# Reading the interface between a minibinder and a DUF2087 protein

The target is a DUF2087 domain-containing protein from an unclassified Microbacterium, possibly just one domain of it: MSKSAAWRPIIAALSNDHARRVFAELASSGSATDSLAALSPSRARHVVTLLQTARMVHVSSDGSLSLNTEIYRELLSASAPTPRPKGIQRFLTDDGRIDSYPSNLTGRGHLLAHIAEEVFGRDEVLTEHEVNERLSRFTDDVAVLRRYLVDYGELERTRSGSEYARPSASEPP

The starting design is a 72-residue minibinder: SEAREAVIRELRALLRRLQRGARIARILMRILRANDGPDTERAFAKVLRMRRKIRRLIDDVEEALERAAARR

This is the structural model for those sequences.
């Protein structure tokens, strides 16, 4: 199977409400016991099969699940460089300010990635004031833009909310 | 006390797992954004919601750790 096709089963698994809940519990707590116990035996088998087919989990000989973290490294190493954002210019004014946010979430993610790459270095740690100053060239509503950047994982906030930084572009889980 | 130290130890373990979950979600969002497919938009929306929930849990655990450390 080509490496470019390996992400499609991941989409299928994440689109299944039960499989997504099982995966989320596993990722957050290290086990999936509660979410699997909530399912009928046949549903649980189907969910585990979806996650295994997607290569998102390993099943031990005793039936327990664990995360497969290697799949993410494989997908990242096999990917072409991140494609340049497409068509984001239609969401900007002539002077580069945000005219509107894309209604589709992947398109919004492209716009947000573009902005973050343009204004923040990967080695910088910034105060909220410094972040706001840099974002103000794009919008008067800097708080919304800043929240989107954090929500979409283009900017990370410290526990106190007083410092911000870009996540590593290449860090695996 | 032993009980307090055990709670801190468990909260730190939980924090590490939650942080890994948030990183995986960020990577998934990047992969989904880069690869058009029939259900990519719906999957992206669901991963984004999952990441938001994990981030809220991280905040809660960090607050609990601060409270536990302050009582030393």
């Amino acid at each position: 199977m080509s490496k470019s096709a390996a992400w499609r089963p991941i989409i299928a698994a994440l689109s299944n409400d039960h499989a997504r809940r099982v995966f989320a519990e596993l990722a957050s707590s290290g086990s999936a016991t509660d979410s699997l116990a909530a399912l009928s035996p046949s549903r649980a088998r189907h969910v585990v099969t979806l996650l295994q087919t997607a290569r998102m989990v390993h099943v031990s000989s005793d039936g327990s699940l664990s995360l497969n973290t290697e799949i993410y490294r494989e997908l990242l190493s096999a990917s072409a460089p991140t494609p340049r954002p497409k068509g984001i210019q239609r969401f900007l004014t002539d002077d580069g300010r945000i005219d509107s946010y894309p209604s589709n979430l992947t398109g919004r993610g492209h716009l947000l990635a573009h902005i973050a790459e343009e204004v923040f270095g990967r080695d910088e740690v910034l105060t909220e004031h410094e972040v706001n100053e840099r974002l103000s060239r794009f919008t008067d509503d800097v708080a919304v833009l800043r929240r989107y950047l954090v929500d979409y994982g283009e900017l990370e906030r410290t526990r106190s909310g007083s410092e911000y930084a870009r996540p590593s572009a290449s860090e695996p889980p | 006390s032993e009980a307090r130290e055990a709670v801190i130890r468990e909260l730190r373990a939980l924090l590490r797992r939650l942080q890994r979950g948030a990183r995986i979600a960020r990577i998934l969002m990047r992969i989904l954004r880069a690869n058009d497919g029939p259900d990519t938009e719906r999957a992206f929306a669901k991963v984004l919601r999952m990441r938001r929930k994990i981030r809220r849990l991280i905040d809660d655990v960090e607050e609990a750790l601060e409270r536990a450390a302050a009582r030393r």

The binder lays two helices against the target. The first meets a largely hydrophobic surface that includes the target's Ile11, Leu14, Phe23, Tyr72 and Leu76. The second reaches the target's Leu105, Thr106 and the stretch from Val150 to Tyr152.

All structures here are computed, and every verdict on binding is a prediction drawn from the modeled interface, with nothing measured. Each variant is built on and compared with the incumbent, the best design so far.

## Along the first helix

The first variant is L14T+R33Y. Binder Leu14 only grazes target Ser28, while binder Arg33 packs against target Gly109 and His110, hydrogen-bonds to His110 through the backbone and forms a salt bridge with Glu154. The prediction is no gain and no loss, so the starting design stays. Thr14 makes no lasting contact, and Tyr33 lies against target Thr106, Gly109, His110 and Ala113. Its broader packing may offset the lost polar bonds.

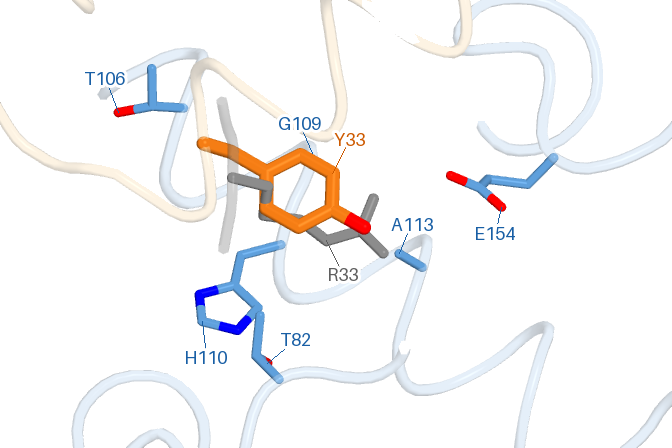
R33Y near target Gly109, His110 and Glu154, with the old side chain in gray, the new one in orange and target residues in blue. Dashes in these pictures mark polar contacts in a single prediction; the text follows the consensus of the predictions, so the two can differ.

I27L alters a binder isoleucine that touches target Tyr72, Leu76 and Pro173. Versus the incumbent, this variant is predicted to be the stronger binder, and it takes over. Leu27 keeps Tyr72 and Leu76, while binder residues 24, 28 and 31 gain contacts with target Leu67, Phe23 and Tyr72, respectively. Leucine branches farther from the backbone than isoleucine and suits helices better, which may help the whole face settle.

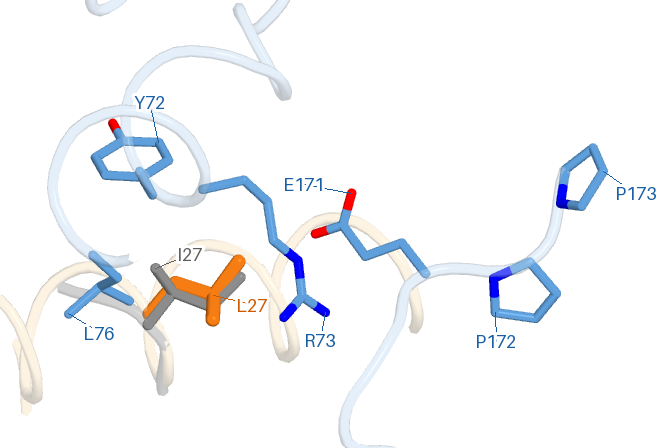
I27L beside target Tyr72, Leu76 and Pro173.

L32K replaces a binder leucine resting on target Ile11. My read is a large predicted loss in affinity, so it is discarded. The model finds no convincing bound arrangement, leaving no new contacts to inspect. Burying a charged amine against this hydrophobic patch is probably too costly.

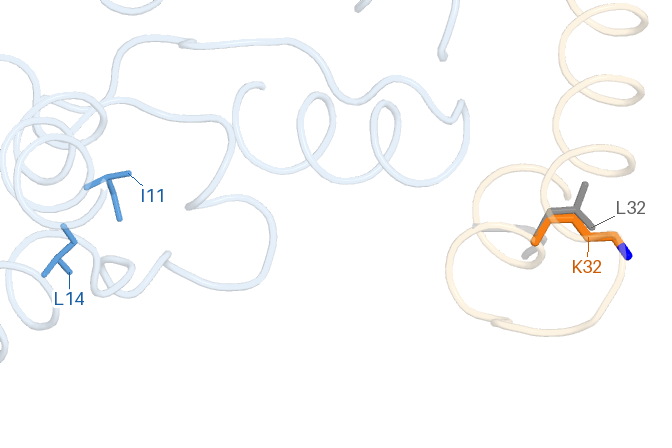
L32K with target Ile11 and Leu14.

R20F changes binder Arg20, which leans on target Thr69. This variant is expected to bind about as well as the incumbent and is not kept. Phe20 reaches target Leu67, Thr69 and Pro173, but neighboring contacts shuffle, with binder Ile24 losing Leu67. The ring may simply redistribute the packing.

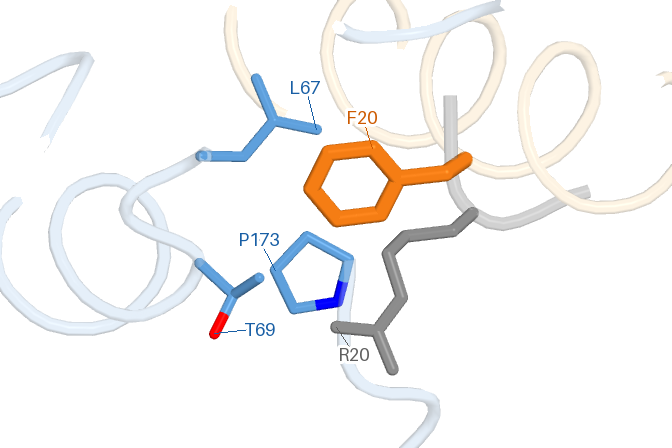
R20F next to target Leu67, Thr69 and Pro173.

I31T+K46P edits both helices. Binder Ile31 packs against target Tyr72, Leu75 and Leu76, and binder Lys46 lies against the target's Arg20, a like charge. The variant is predicted to be an equally good binder, and the incumbent stands. Thr31 retains only Leu75, while Pro46 still touches the target arginine. Relief of repulsion could balance the lost packing, though proline usually strains a helix and the effects cannot be separated.

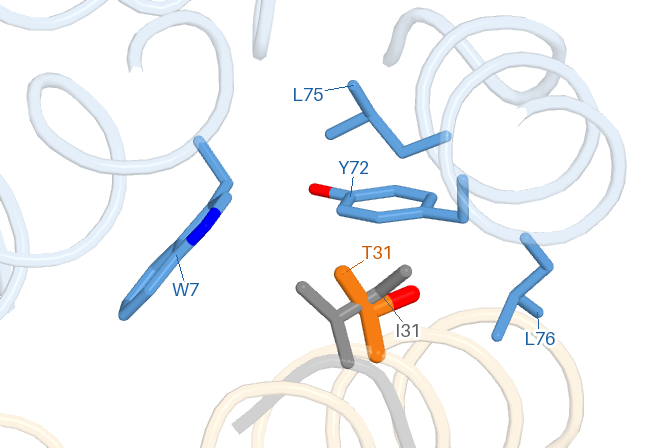
I31T among target Trp7, Tyr72, Leu75 and Leu76.

## The connecting loop and its flanking helices

In N35V+R52N, the binder's loop residue Asn35 starts out packed against and hydrogen-bonded to target Trp7, and binder Arg52 forms a salt bridge with target Asp151. The model points to a steep fall in affinity, and the pair is dropped. No reliable complex emerges. Valine cannot make asparagine's side-chain hydrogen bond and may distort the loop, while Asn52 is short and uncharged. Either could be responsible.

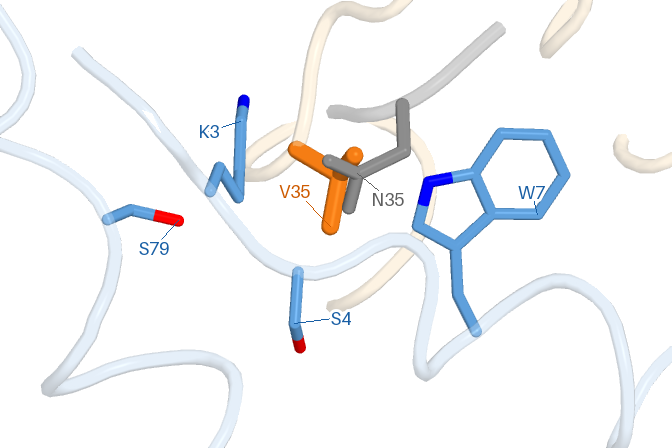
N35V near target Ser4 and Trp7.

R26A+I31V trims two binder side chains: Arg26, which touches target Gly153 and Pro167, and Ile31, which touches target Tyr72, Leu75 and Leu76. This one is a keeper, predicted to bind better, and becomes the incumbent. Ala26 just brushes target Tyr152 and Gly153, while Val31 preserves its predecessor's contacts. Binder Leu28 also gains target Leu14, and binder Arg55 gains target Val150. Less bulk may allow closer seating, but neither substitution can take the credit alone.

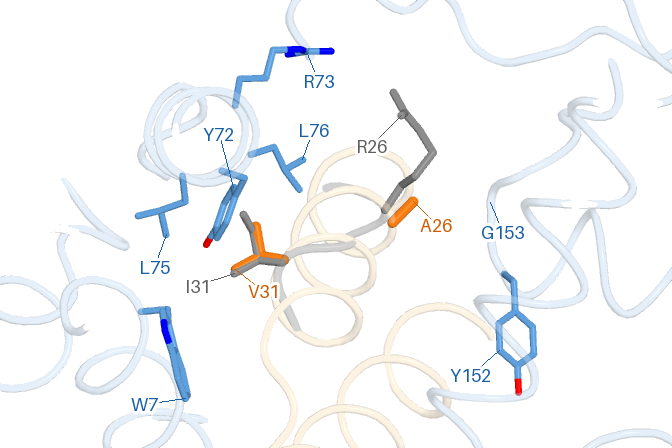
R26A and I31V with target Tyr72, Leu75, Leu76, Tyr152 and Gly153.

R17Y+A43N replaces binder Arg17, hydrogen-bonded to the backbone of target Ser29, and binder Ala43, packed against target Leu14. Against the incumbent, it is modeled as the weaker binder and is set aside. Tyr17 rests on target Gly30 without the hydrogen bond, and Asn43 hardly reaches target Ile11. Binder Leu28 and Val31 also lose target Phe23 and Tyr72, respectively. The missing bond and a polar amide on a hydrophobic surface are both plausible causes.

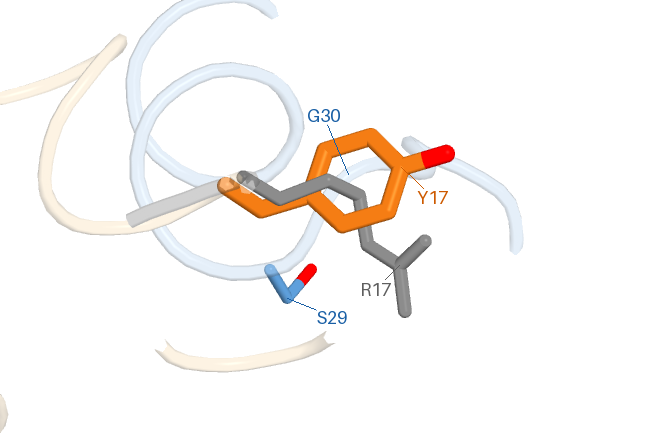
R17Y beside target Ser29 and Gly30.

R30P+E62K changes binder Arg30, which packs against target Leu76, and binder Glu62, which lies against target Arg159. My read is a severe drop in predicted affinity, so the incumbent stays. The model cannot place this variant with confidence. Proline may disrupt the first helix, and lysine puts positive charge near an arginine, but their shares are unknown.

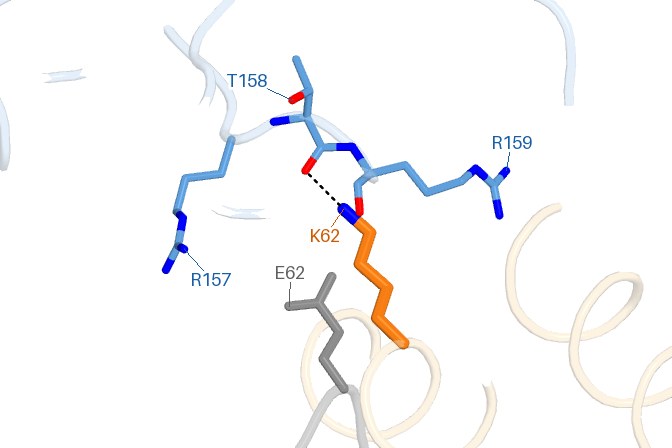
E62K near target Arg157, Thr158 and Arg159.

## The hydrophobic face and its borders

I24A shortens a binder side chain that contacts target Leu67, Thr69 and Tyr72. The computed result is neither gain nor loss, and it is not carried forward. Ala24 barely reaches those residues, so this packing seems less important than it looks.

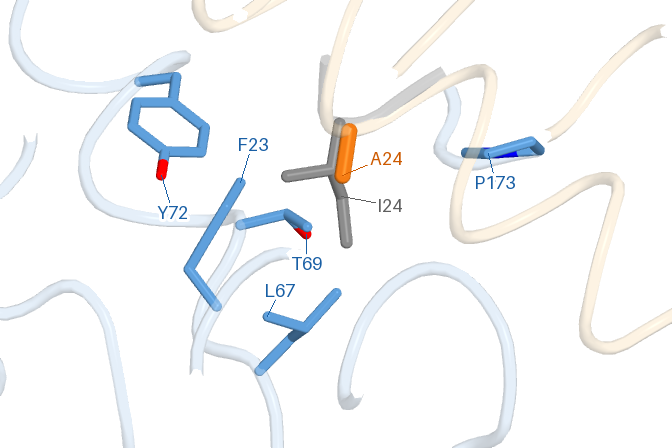
I24A facing target Leu67, Thr69 and Tyr72.

I24M+R51Q revisits binder Ile24, with those same contacts, and changes binder Arg51, which hydrogen-bonds to the backbone of target Val150 and Asp151. The variant is predicted to bind more weakly than the incumbent and is dropped. Met24 packs against target Phe23 and Tyr72, while Gln51 only skims target Val150, Asp151 and Gly153. Since position 24 tolerates alanine, the lost hydrogen bonds are the likelier cause, although methionine could contribute.

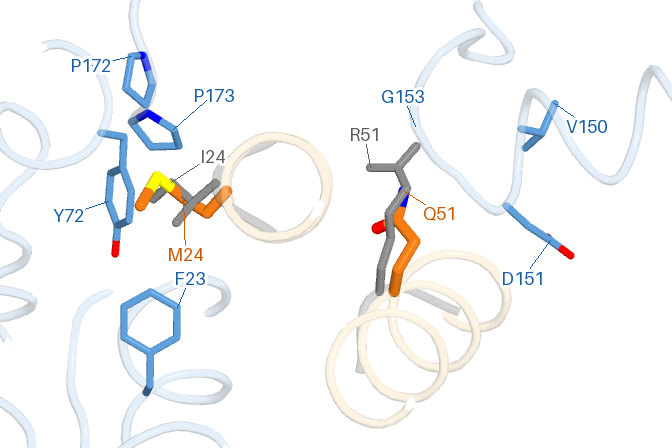
I24M and R51Q with target Phe23, Tyr72, Val150 and Asp151.

A43V enlarges binder Ala43, which sits on target Leu14. I read this as no real difference in predicted affinity, and alanine stays. Val43 keeps the contact, but binder Val47 loses its own with that leucine. The extra bulk may merely displace a neighbor.

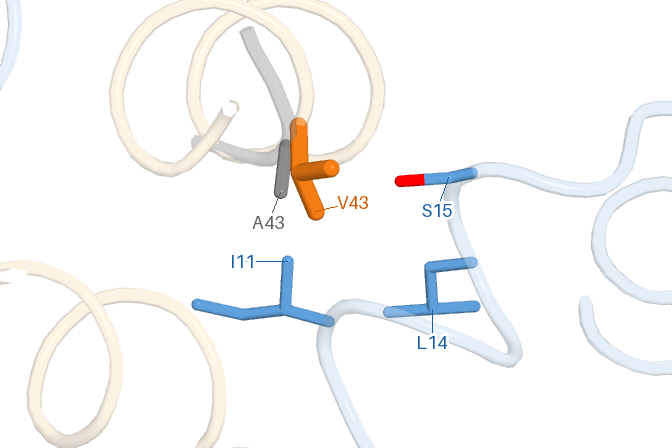
A43V near target Ile11, Leu14 and Ser15.

## Around the target's Asp151 and Tyr152

L15Y+L48F alters binder Leu15, which scarcely touches target Arg159, and binder Leu48, which packs against target Leu105 and Tyr152. This variant is a drop, expected to bind worse. Tyr15 packs against Arg159 and hydrogen-bonds to its backbone, and Phe48 keeps the leucine's partners. However, binder Glu41 loses its packing against target Asn104 and Leu105. The rings may shift the second helix, though neither is tested alone.

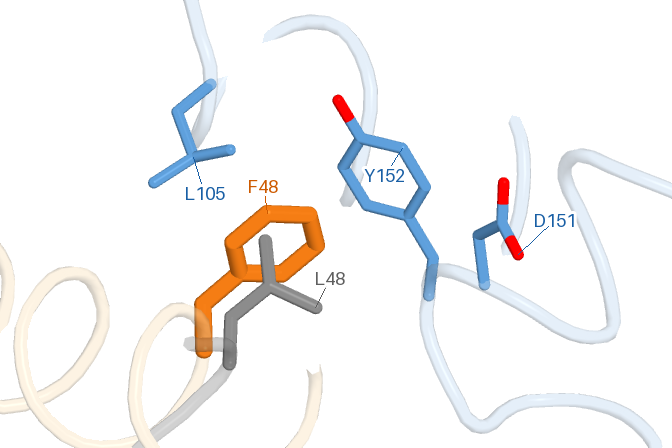
L48F beside target Leu105, Asp151 and Tyr152.

R52Q+R55I replaces two binder arginines. Arg52 forms a salt bridge with target Asp151, while Arg55 packs against target Val150 near the like charge of target Arg157. The variant is predicted to be the stronger binder and becomes the incumbent. Gln52 packs against and hydrogen-bonds to Asp151, and Ile55 keeps Val150 without the repulsion. That relief may contribute, and the salt bridge appears dispensable here. This also shifts some suspicion for N35V+R52N toward the loop, although asparagine is shorter than glutamine.

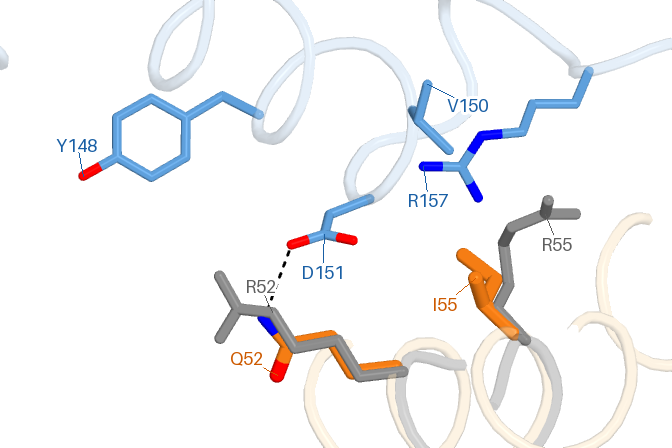
R52Q and R55I with target Val150, Asp151 and Arg157.

R51Q now comes alone, replacing the binder arginine that packs against target Asp151 and hydrogen-bonds to the backbone there and at Val150. My read is a large predicted loss in affinity, and it is rejected. Gln51 makes only glancing contact with target residues 150 to 153. Glutamine probably lacks the reach to replace arginine's bonds, which fits the I24M+R51Q result too.

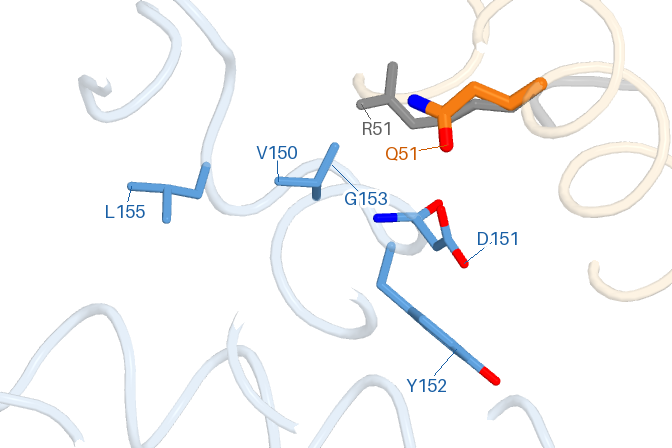
R51Q near target Val150, Asp151, Tyr152 and Gly153.

## The whole interface

The best design carries R26A+I27L+I31V+R52Q+R55I. Its modeled interface is confident, and it is predicted to bind far better than the starting design.

Its sequence is: SEAREAVIRELRALLRRLQRGARIAALLMRVLRANDGPDTERAFAKVLRMRQKIIRLIDDVEEALERAAARR

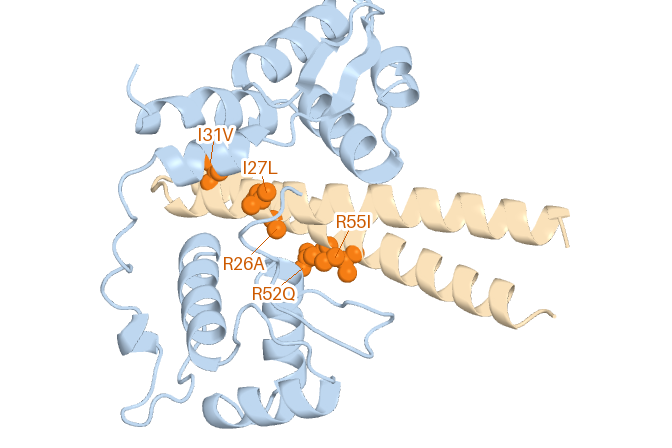
The final complex, with the target in pale blue, the binder in pale orange and side chains that differ from the start as orange spheres.

The predictions favor aliphatic side chains along the binder's first helix: Leu27 and Val31 against target Tyr72 and Leu76, and Leu32 against target Ile11 and Leu14. On the second helix, they favor Arg51 bonded to the backbone of target Val150 and Asp151, with polar Gln52 and hydrophobic Ile55 beside it. The binder's Glu41 and Phe44 contact target Leu105 and Thr106, but neither is ever varied.

Binder positions 20, 24 and 33 appear tolerant, and position 26 can be small. The clearest things to avoid are lysine at 32 and glutamine at 51. Paired substitutions argue more tentatively for keeping the binder's Arg17, Asn35 and Leu48, using a small nonpolar residue at 43, and avoiding proline at 30 or positive charge near the target's Arg157 and Arg159.